# Minibinder variants against the molybdopterin synthase sulfur carrier subunit

The binder covered a largely nonpolar surface of strands, adjoining loops and the C-terminal tail, with acidic residues along one edge. This surface belonged to the target, the molybdopterin synthase sulfur carrier subunit from Agaricomycetes. The 93-residue minibinder met it with helices 2 and 4.

Target sequence: MSTSAPPEITVLYFAAASTATGLTVERVPLPSGEPLPLTSLADLLVSRHPKTNLDKVLLSSQWSVDADMVDEPEKVVLKGGEEVAVICPVSGG

Starting binder sequence: SDRERVKRVKQLLKSLAESLKEQDIKGSRDDFSEIVSLILKMRDERAANNLIARLGKIIKEVPEPNKEMEAFKLFLKFNLNKLIEMYKEKVKQ

Predicted starting complex, target first:
């Protein structure tokens, strides 16, 4: 039973998102191994990082998937192997 | 003073260019954030716009050897656009 890994995505955190999670990168298994709508990812990440302001950071952020900015998150489903970045604003002052 | 801010931003721009070549995402993010904060405090619009233009050139030249750096370049481009918008709004006031 070699080589079958559970499906995971890689989440990249920058700026406020990195501060909130304490991470620059996180490997995130897909729940039940099933494809995950991108619109569900925010709640999943918040559940993994309770007692942080990540929920507020994600509300002001956009996503990129495999280095492409996502215009319509509702049309994206994550199947595993994707690299998802939290594209959050940098505070201006 | 704006003179001190220009001097510090120029130092940070050099540091950012070096950090990006070394793929030091954390150091690059920290330099970029400080640059943004300093520029937004500037009253000298001509000097601020010159520094923004130099920042834009550095971001355009960010290396993309892997998907993490590609995503980081998207993060920088997104926030450069935000900086430009925020500075224009600040100058109106």
């Amino acid at each position: 039973m070699s080589t079958s890994a559970p499906p995971e995505i890689t989440v990249l955190y920058f700026a406020a998102a990195s501060t909130a999670t304490g991470l620059t990168v996180e490997r995130v298994p897909l729940p039940s191994g099933e494809p995950l709508p991108l619109t569900s990812l925010a709640d999943l990440l918040v559940s993994r990082h309770p007692k942080t302001n990540l929920d507020k950071v994600l509300l002001s952020s956009q996503w990129s998937v495999d280095a492409d900015m996502v215009d319509e998150p509702e049309k994206v489903v994550l199947k595993g192997g994707e690299e998802v970045a939290v594209i959050c604003p940098v505070s201006g002052g | 003073s704006d003179r001190e801010r220009v001097k510090r931003v120029k130092q940070l721009l050099k540091s950012l260019a070096e950090s990006l070549k070394e793929q030091d995402i954390k150091g690059s993010r920290d330099d970029f954030s400080e640059i943004v904060s300093l520029i937004l405090k500037m009253r000298d619009e001509r000097a601020a716009n010159n520094l923004i233009a130099r920042l834009g050139k550095i971001i355009k030249e960010v290396p993309e050897p892997n998907k993490e750096m590609e995503a980081f370049k998207l993060f920088l481009k997104f926030n450069l656009n935000k900086l430009i918008e925020m500075y224009k709004e600040k100058v109106k006031q």

All structures and binding outcomes described here were computed, not measured. Each step mutated the current lead, meaning the best binder up to that point, and was judged against it.

## The target's tail and the F14 loop

The first step introduced N79Y into helix 4, where the asparagine hydrogen-bonded to the backbone of target C88 and V90 and lay against P89 and V90. The mutation was predicted to make the binder bind worse. No reliable pose emerged, but a bulky ring probably could not reproduce the small amide's hydrogen bonds.

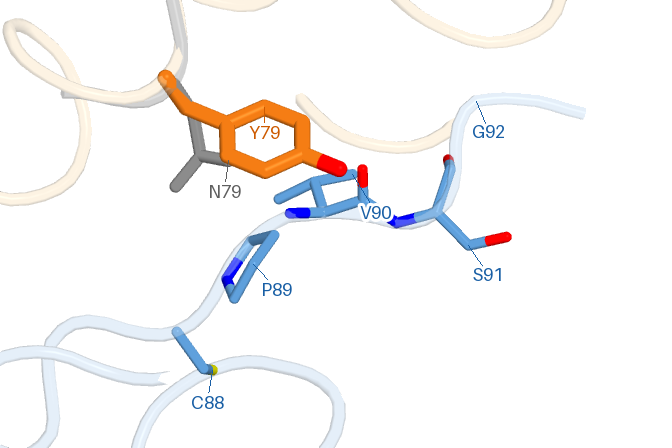
N79Y overlaid on the earlier pose, with the old side chain in gray, the new one in orange and target C88, P89, V90, S91 and G92 in blue. The close-ups each come from a single predicted structure, whose polar contacts are dashed; the text goes by what most predictions agree on, which may be fewer bonds.

S33F replaced a helix 2 serine that only grazed target V90. The variant behaved as a compromised binder in the prediction. It could not be placed with confidence, and there may have been too little room beside the tail for a ring.

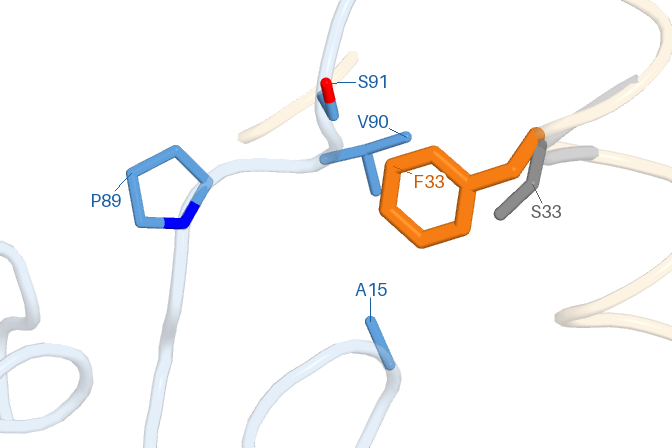
S33F overlaid on the earlier pose, near target A15, P89, V90 and S91.

F75W enlarged a helix 4 residue nestled among target F14, A15, C88 and V90. Modeling suggested that the binder lost affinity. Its pose was uncertain, although the indole plausibly exceeded the space between loop and tail.

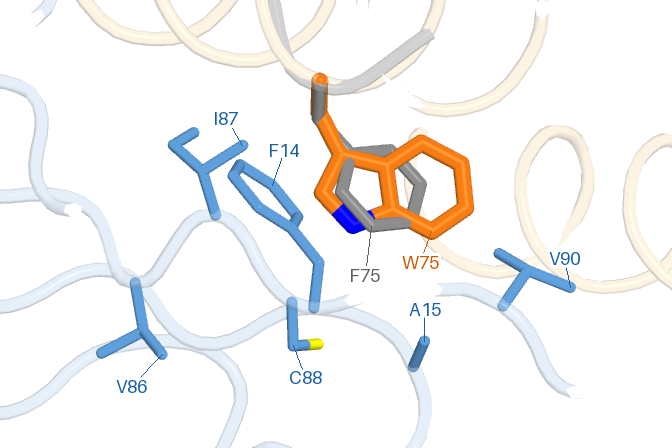
F75W overlaid on the earlier pose, among target F14, A15, I87, C88 and V90.

N79L exchanged the amide bonded to the target's tail for a nonpolar group of similar size. This was predicted to weaken binding. No dependable pose was obtained, but the result suggested that hydrogen bonding mattered here apart from size.

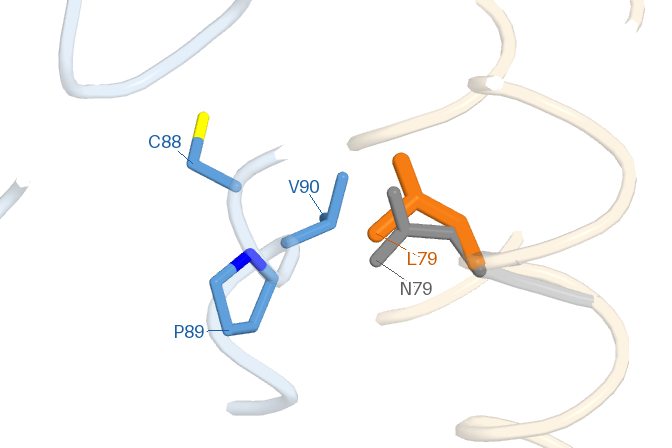
N79L overlaid on the earlier pose, beside target C88, P89 and V90.

F72H altered a helix 4 ring that rested on target F14. The variant was modeled as a poorer binder, so the starting design remained the current lead. Its placement was unresolved; the smaller, more polar histidine presumably made a less suitable partner for a phenyl ring.

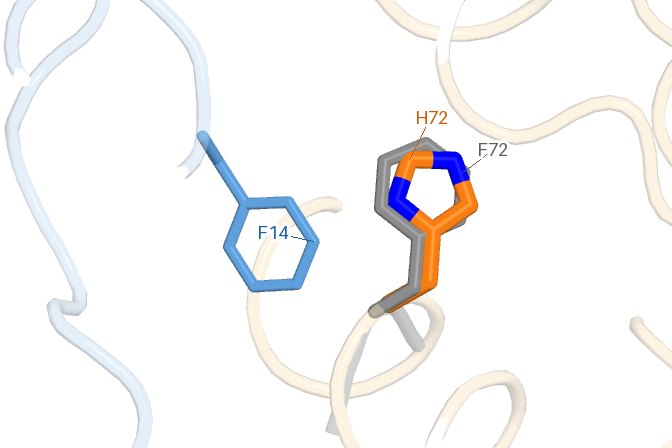
F72H overlaid on the earlier pose, next to target F14.

F32L substituted leucine for a helix 2 phenylalanine that leaned on target V90. Modeling suggested a large gain in affinity, and the variant became the current lead. L32 kept the V90 contact, while binder F78 now also reached target C88. The smaller side chain may have let both helices settle more closely around the tail.

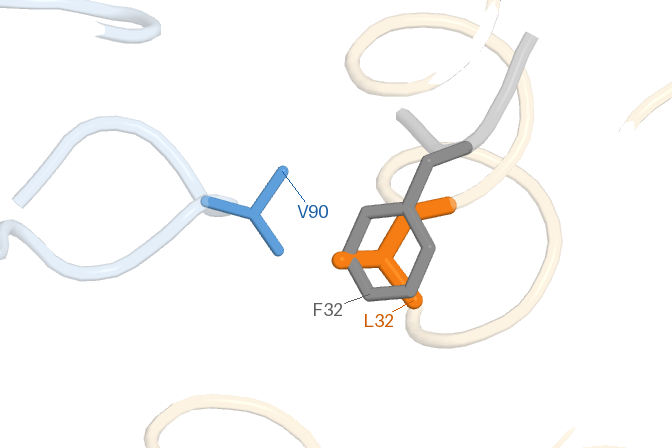
F32L beside target V90.

## The acidic edge and the central patch

E68K and E70K together reversed two charges on helix 4. In the current lead, E68 brushed target L12, F14 and E83, and E70 rested on target A67. The pair was predicted to improve binding, and both mutations were carried forward. Contacts changed little, with K68 also skimming target T24 and K70 staying on A67. Better charge complementarity with target D66, D68 and E83 was a plausible cause, though neither lysine was tested alone.

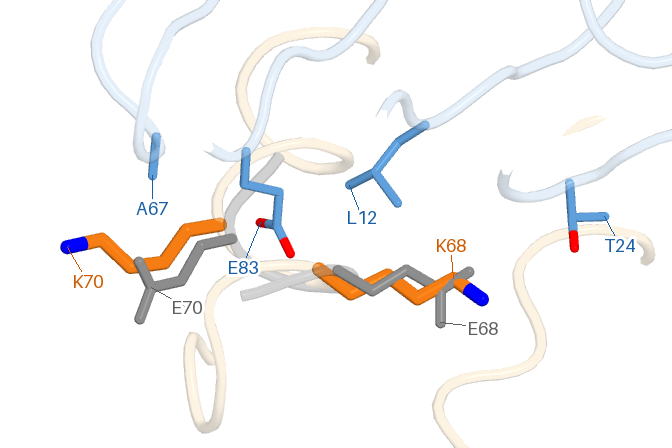
E68K and E70K with target L12, T24, A67 and E83.

The next step combined F75L and F78Y on helix 4. F75 had touched target F14, A15, C88 and V90, and F78 had covered target Q62, I87, C88 and P89. The variant behaved as a severely compromised binder in the model and was set aside. L75 met only F14 and I87, and Y78 lost P89. Binder S33 took up contact with target V90 as binder V36 lost it. Poorer filling between loop and tail was a likely cause, but the two mutations could not be separated.

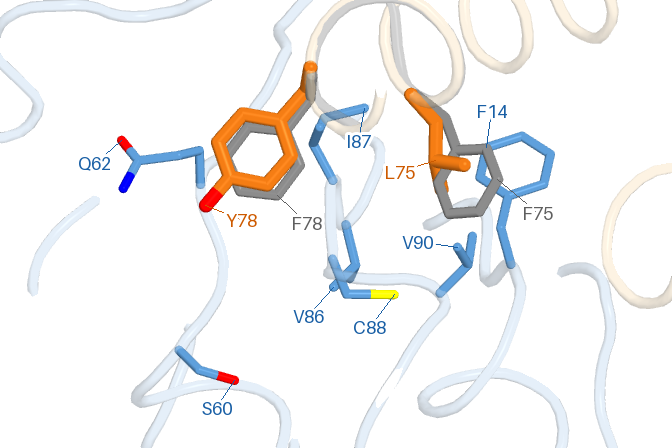
F75L and F78Y with target F14, Q62, I87, C88 and V90.

K67E reversed a helix 4 charge that by then only skirted target D66, A67 and E83. Modeling suggested that the binder roughly retained its affinity, and the current lead was kept. E67 lay against target E83 despite their like charges, perhaps because water could screen the repulsion at this edge.

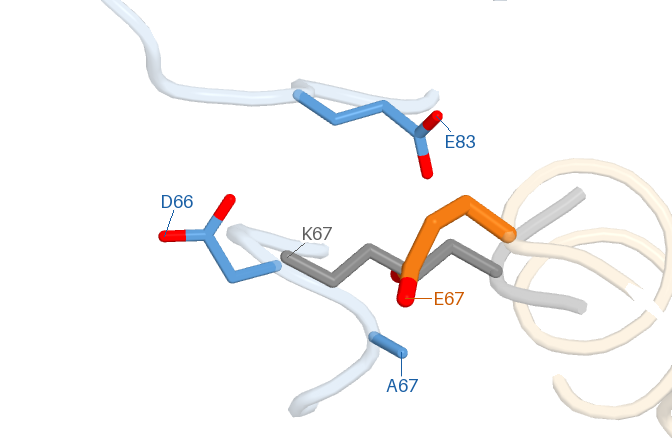
K67E with target D66, A67 and E83.

## The F14 loop and neighboring contacts

R29E replaced a helix 2 arginine that lay across target A15 and V90. The mutation was predicted to make the binder bind far better, and it joined the current lead. E29 contacted target F14 and A15 and hydrogen-bonded to the A15 backbone, while binder V36 left target V90. A carboxylate can accept a hydrogen bond from a backbone NH, which may have helped, as may simply removing the long, positive arginine.

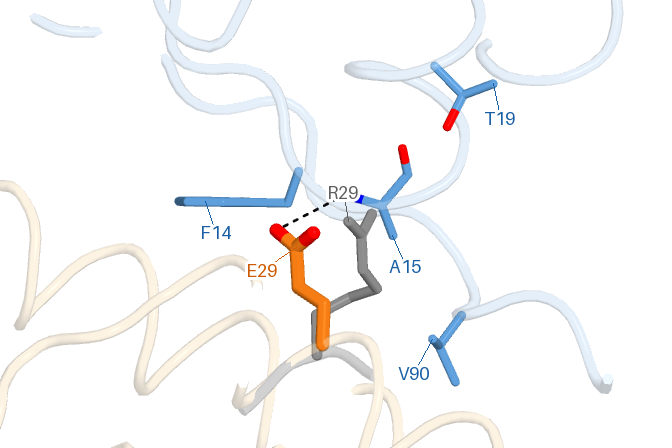
R29E with target F14, A15, T19 and V90.

E29Y was paired with L74I, changing both that glutamate and a helix 4 leucine seated on target A67, D68 and M69. The variant was computed to be a much poorer binder and was dropped. Y29 stayed on target F14 and A15 without the hydrogen bond. I74 added target S64 and I87, binder F75 also reached I87, and binder V36 regained target V90. These broader contacts did not explain the loss, although β-branched isoleucine may have fitted the helix less well.

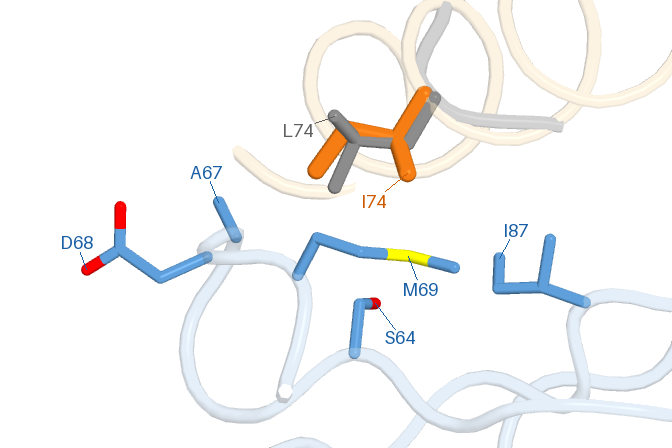
L74I with target S64, A67, D68, M69 and I87.

E29Y was then combined with L32V, altering the glutamate bonded to target A15 and the leucine on target V90. Modeling indicated about the same affinity, so the current lead stood. Y29 again lacked the hydrogen bond, and V32 shared V90 with binder S33 and V36. Binder F75 gained target I87, while binder A71 lost target F14. Glutamate therefore seemed dispensable in this setting, which cast suspicion on L74I in the preceding step, unless L32V had offset a cost of the tyrosine.

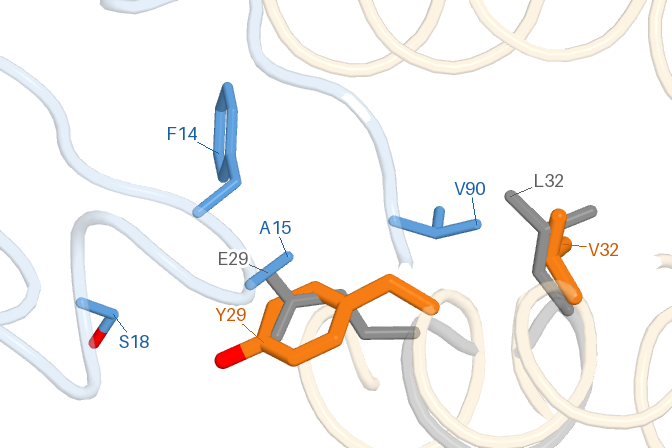
E29Y and L32V with target F14, A15, S18 and V90.

F72W enlarged the ring resting on target F14. It was predicted to make binding far worse and was not retained. W72 still met F14, but binder A71 no longer did, and a salt bridge formed between binder K67 and target D66. Taken with the histidine result, this suggested a site suited to both the size and the nonpolar character of phenylalanine.

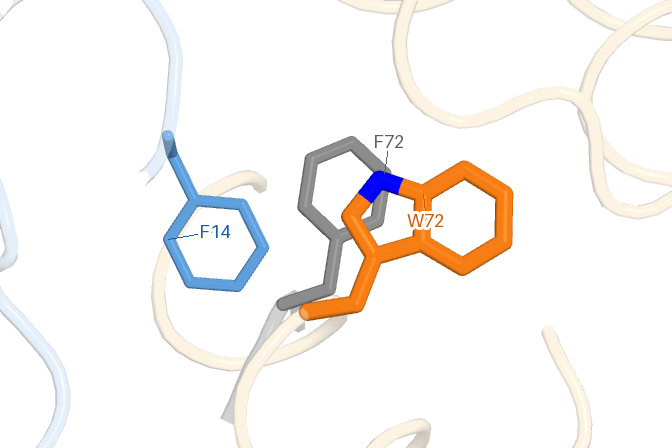
F72W next to target F14.

## Contacts around target C88 and V90

L32R put a charged side chain in place of the leucine against target V90. The variant behaved as a greatly weakened binder in the prediction and was discarded. R32 still touched V90, and binder K67 again paired with target D66, but binder F78 lost target C88. That contact had also been absent with F32, suggesting that large residues here disturbed the seating of the tail. Placing a charge against valine probably added to the cost.

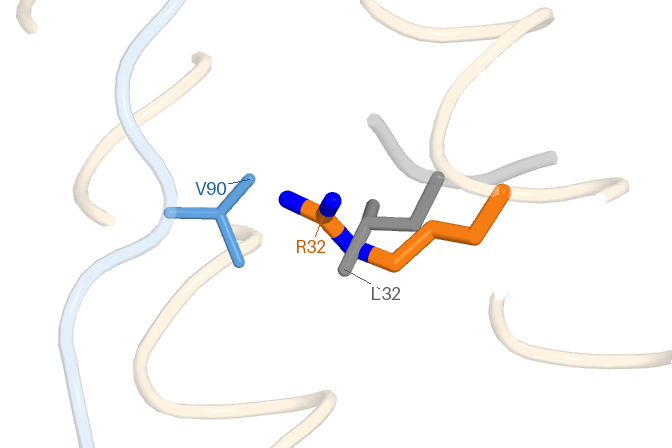
L32R beside target V90.

S33L and N79I replaced two polar residues that hydrogen-bonded to the target backbone in the current lead, the serine at S91 and the asparagine at C88 and V90. Modeling suggested a large loss of affinity, and neither was kept. L33 touched target V90 and I79 touched P89 and V90, but the hydrogen bonds vanished, and binder L32 and F75 both lost V90. Nonpolar contact apparently could not substitute for polar anchoring of the tail, though each mutation's share was unknown.

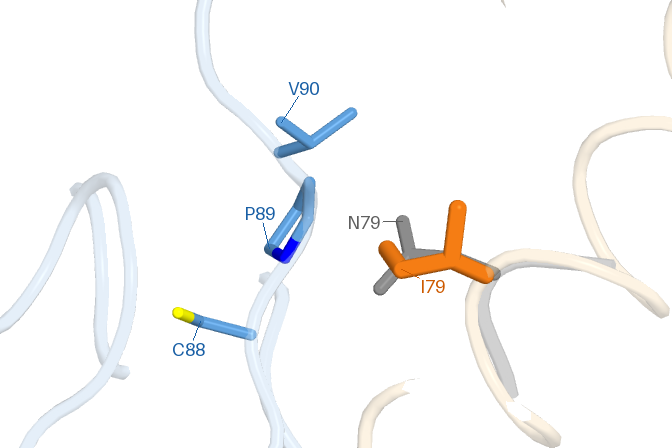
N79I with target C88, P89 and V90.

E29K and N79R introduced positive charges at the positions bonded to the backbone of target A15 and of target C88 and V90, respectively. The pair was predicted to make the binder bind far worse and was rejected. No trustworthy pose was available. Either mutation could have contributed, since arginine had been disfavored at position 29 and every other variant lacking N79 had fared poorly.

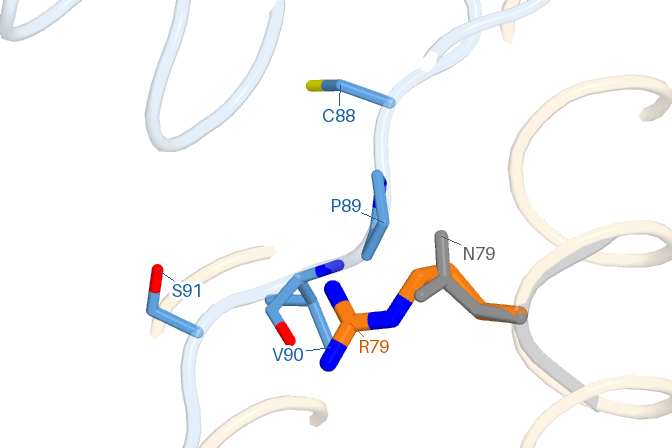
N79R overlaid on the earlier pose, near target C88, P89, V90 and S91.

F75Y added a hydroxyl to the ring lying among target F14, A15, C88 and V90. In the model, the variant behaved as roughly equivalent to the current lead, which was retained. Y75 kept all of these partners except V90, which binder V36 now touched. A six-membered aromatic ring thus appeared to fit this space with or without the hydroxyl.

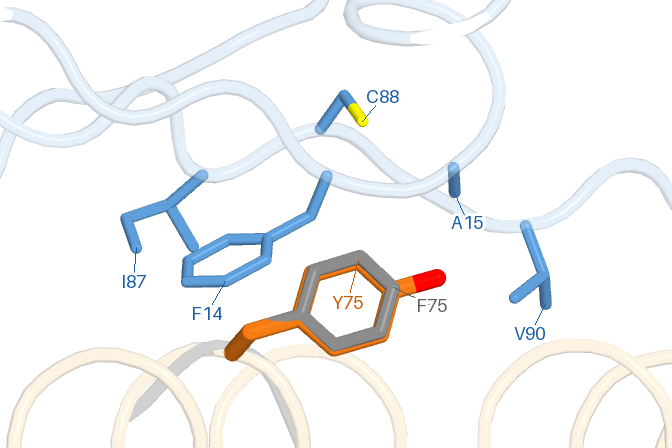
F75Y with target F14, A15, I87, C88 and V90.

## The interface as a whole

The best design carried R29E, F32L, E68K and E70K. It was predicted to bind far better than the starting design, and its interface was modeled with confidence.

Best binder sequence: SDRERVKRVKQLLKSLAESLKEQDIKGSEDDLSEIVSLILKMRDERAANNLIARLGKIIKEVPEPNKKMKAFKLFLKFNLNKLIEMYKEKVKQ

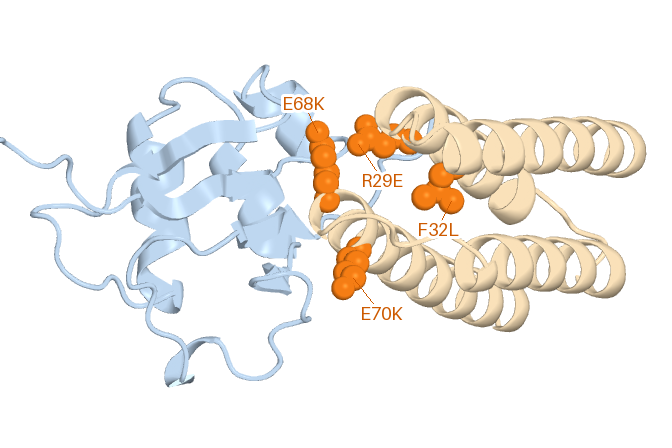
The whole final complex, with the target in pale blue, the binder in pale orange and the side chains that differ from the start as orange spheres.

The predictions favored a nonpolar center on helix 4: phenylalanine at 72 against target F14, and phenylalanine or tyrosine at 75 between that loop and the tail. Binder L74 and F78 completed this face, although each was varied only alongside another mutation. Along the tail, the preferred binder residues were asparagine at 79 and serine at 33, both bonded to the target backbone, and a compact aliphatic residue at 32. Glutamate at 29 suited the backbone of target A15, with tyrosine tolerated alongside V32. Lysines at 68 and 70 were favored as a pair near the acidic edge, whereas the charge at 67 mattered little.

The predictions argued against replacing binder N79, and against tryptophan at 72 or 75, histidine at 72, bulk at 33, phenylalanine or arginine at 32, and positive charge at 29.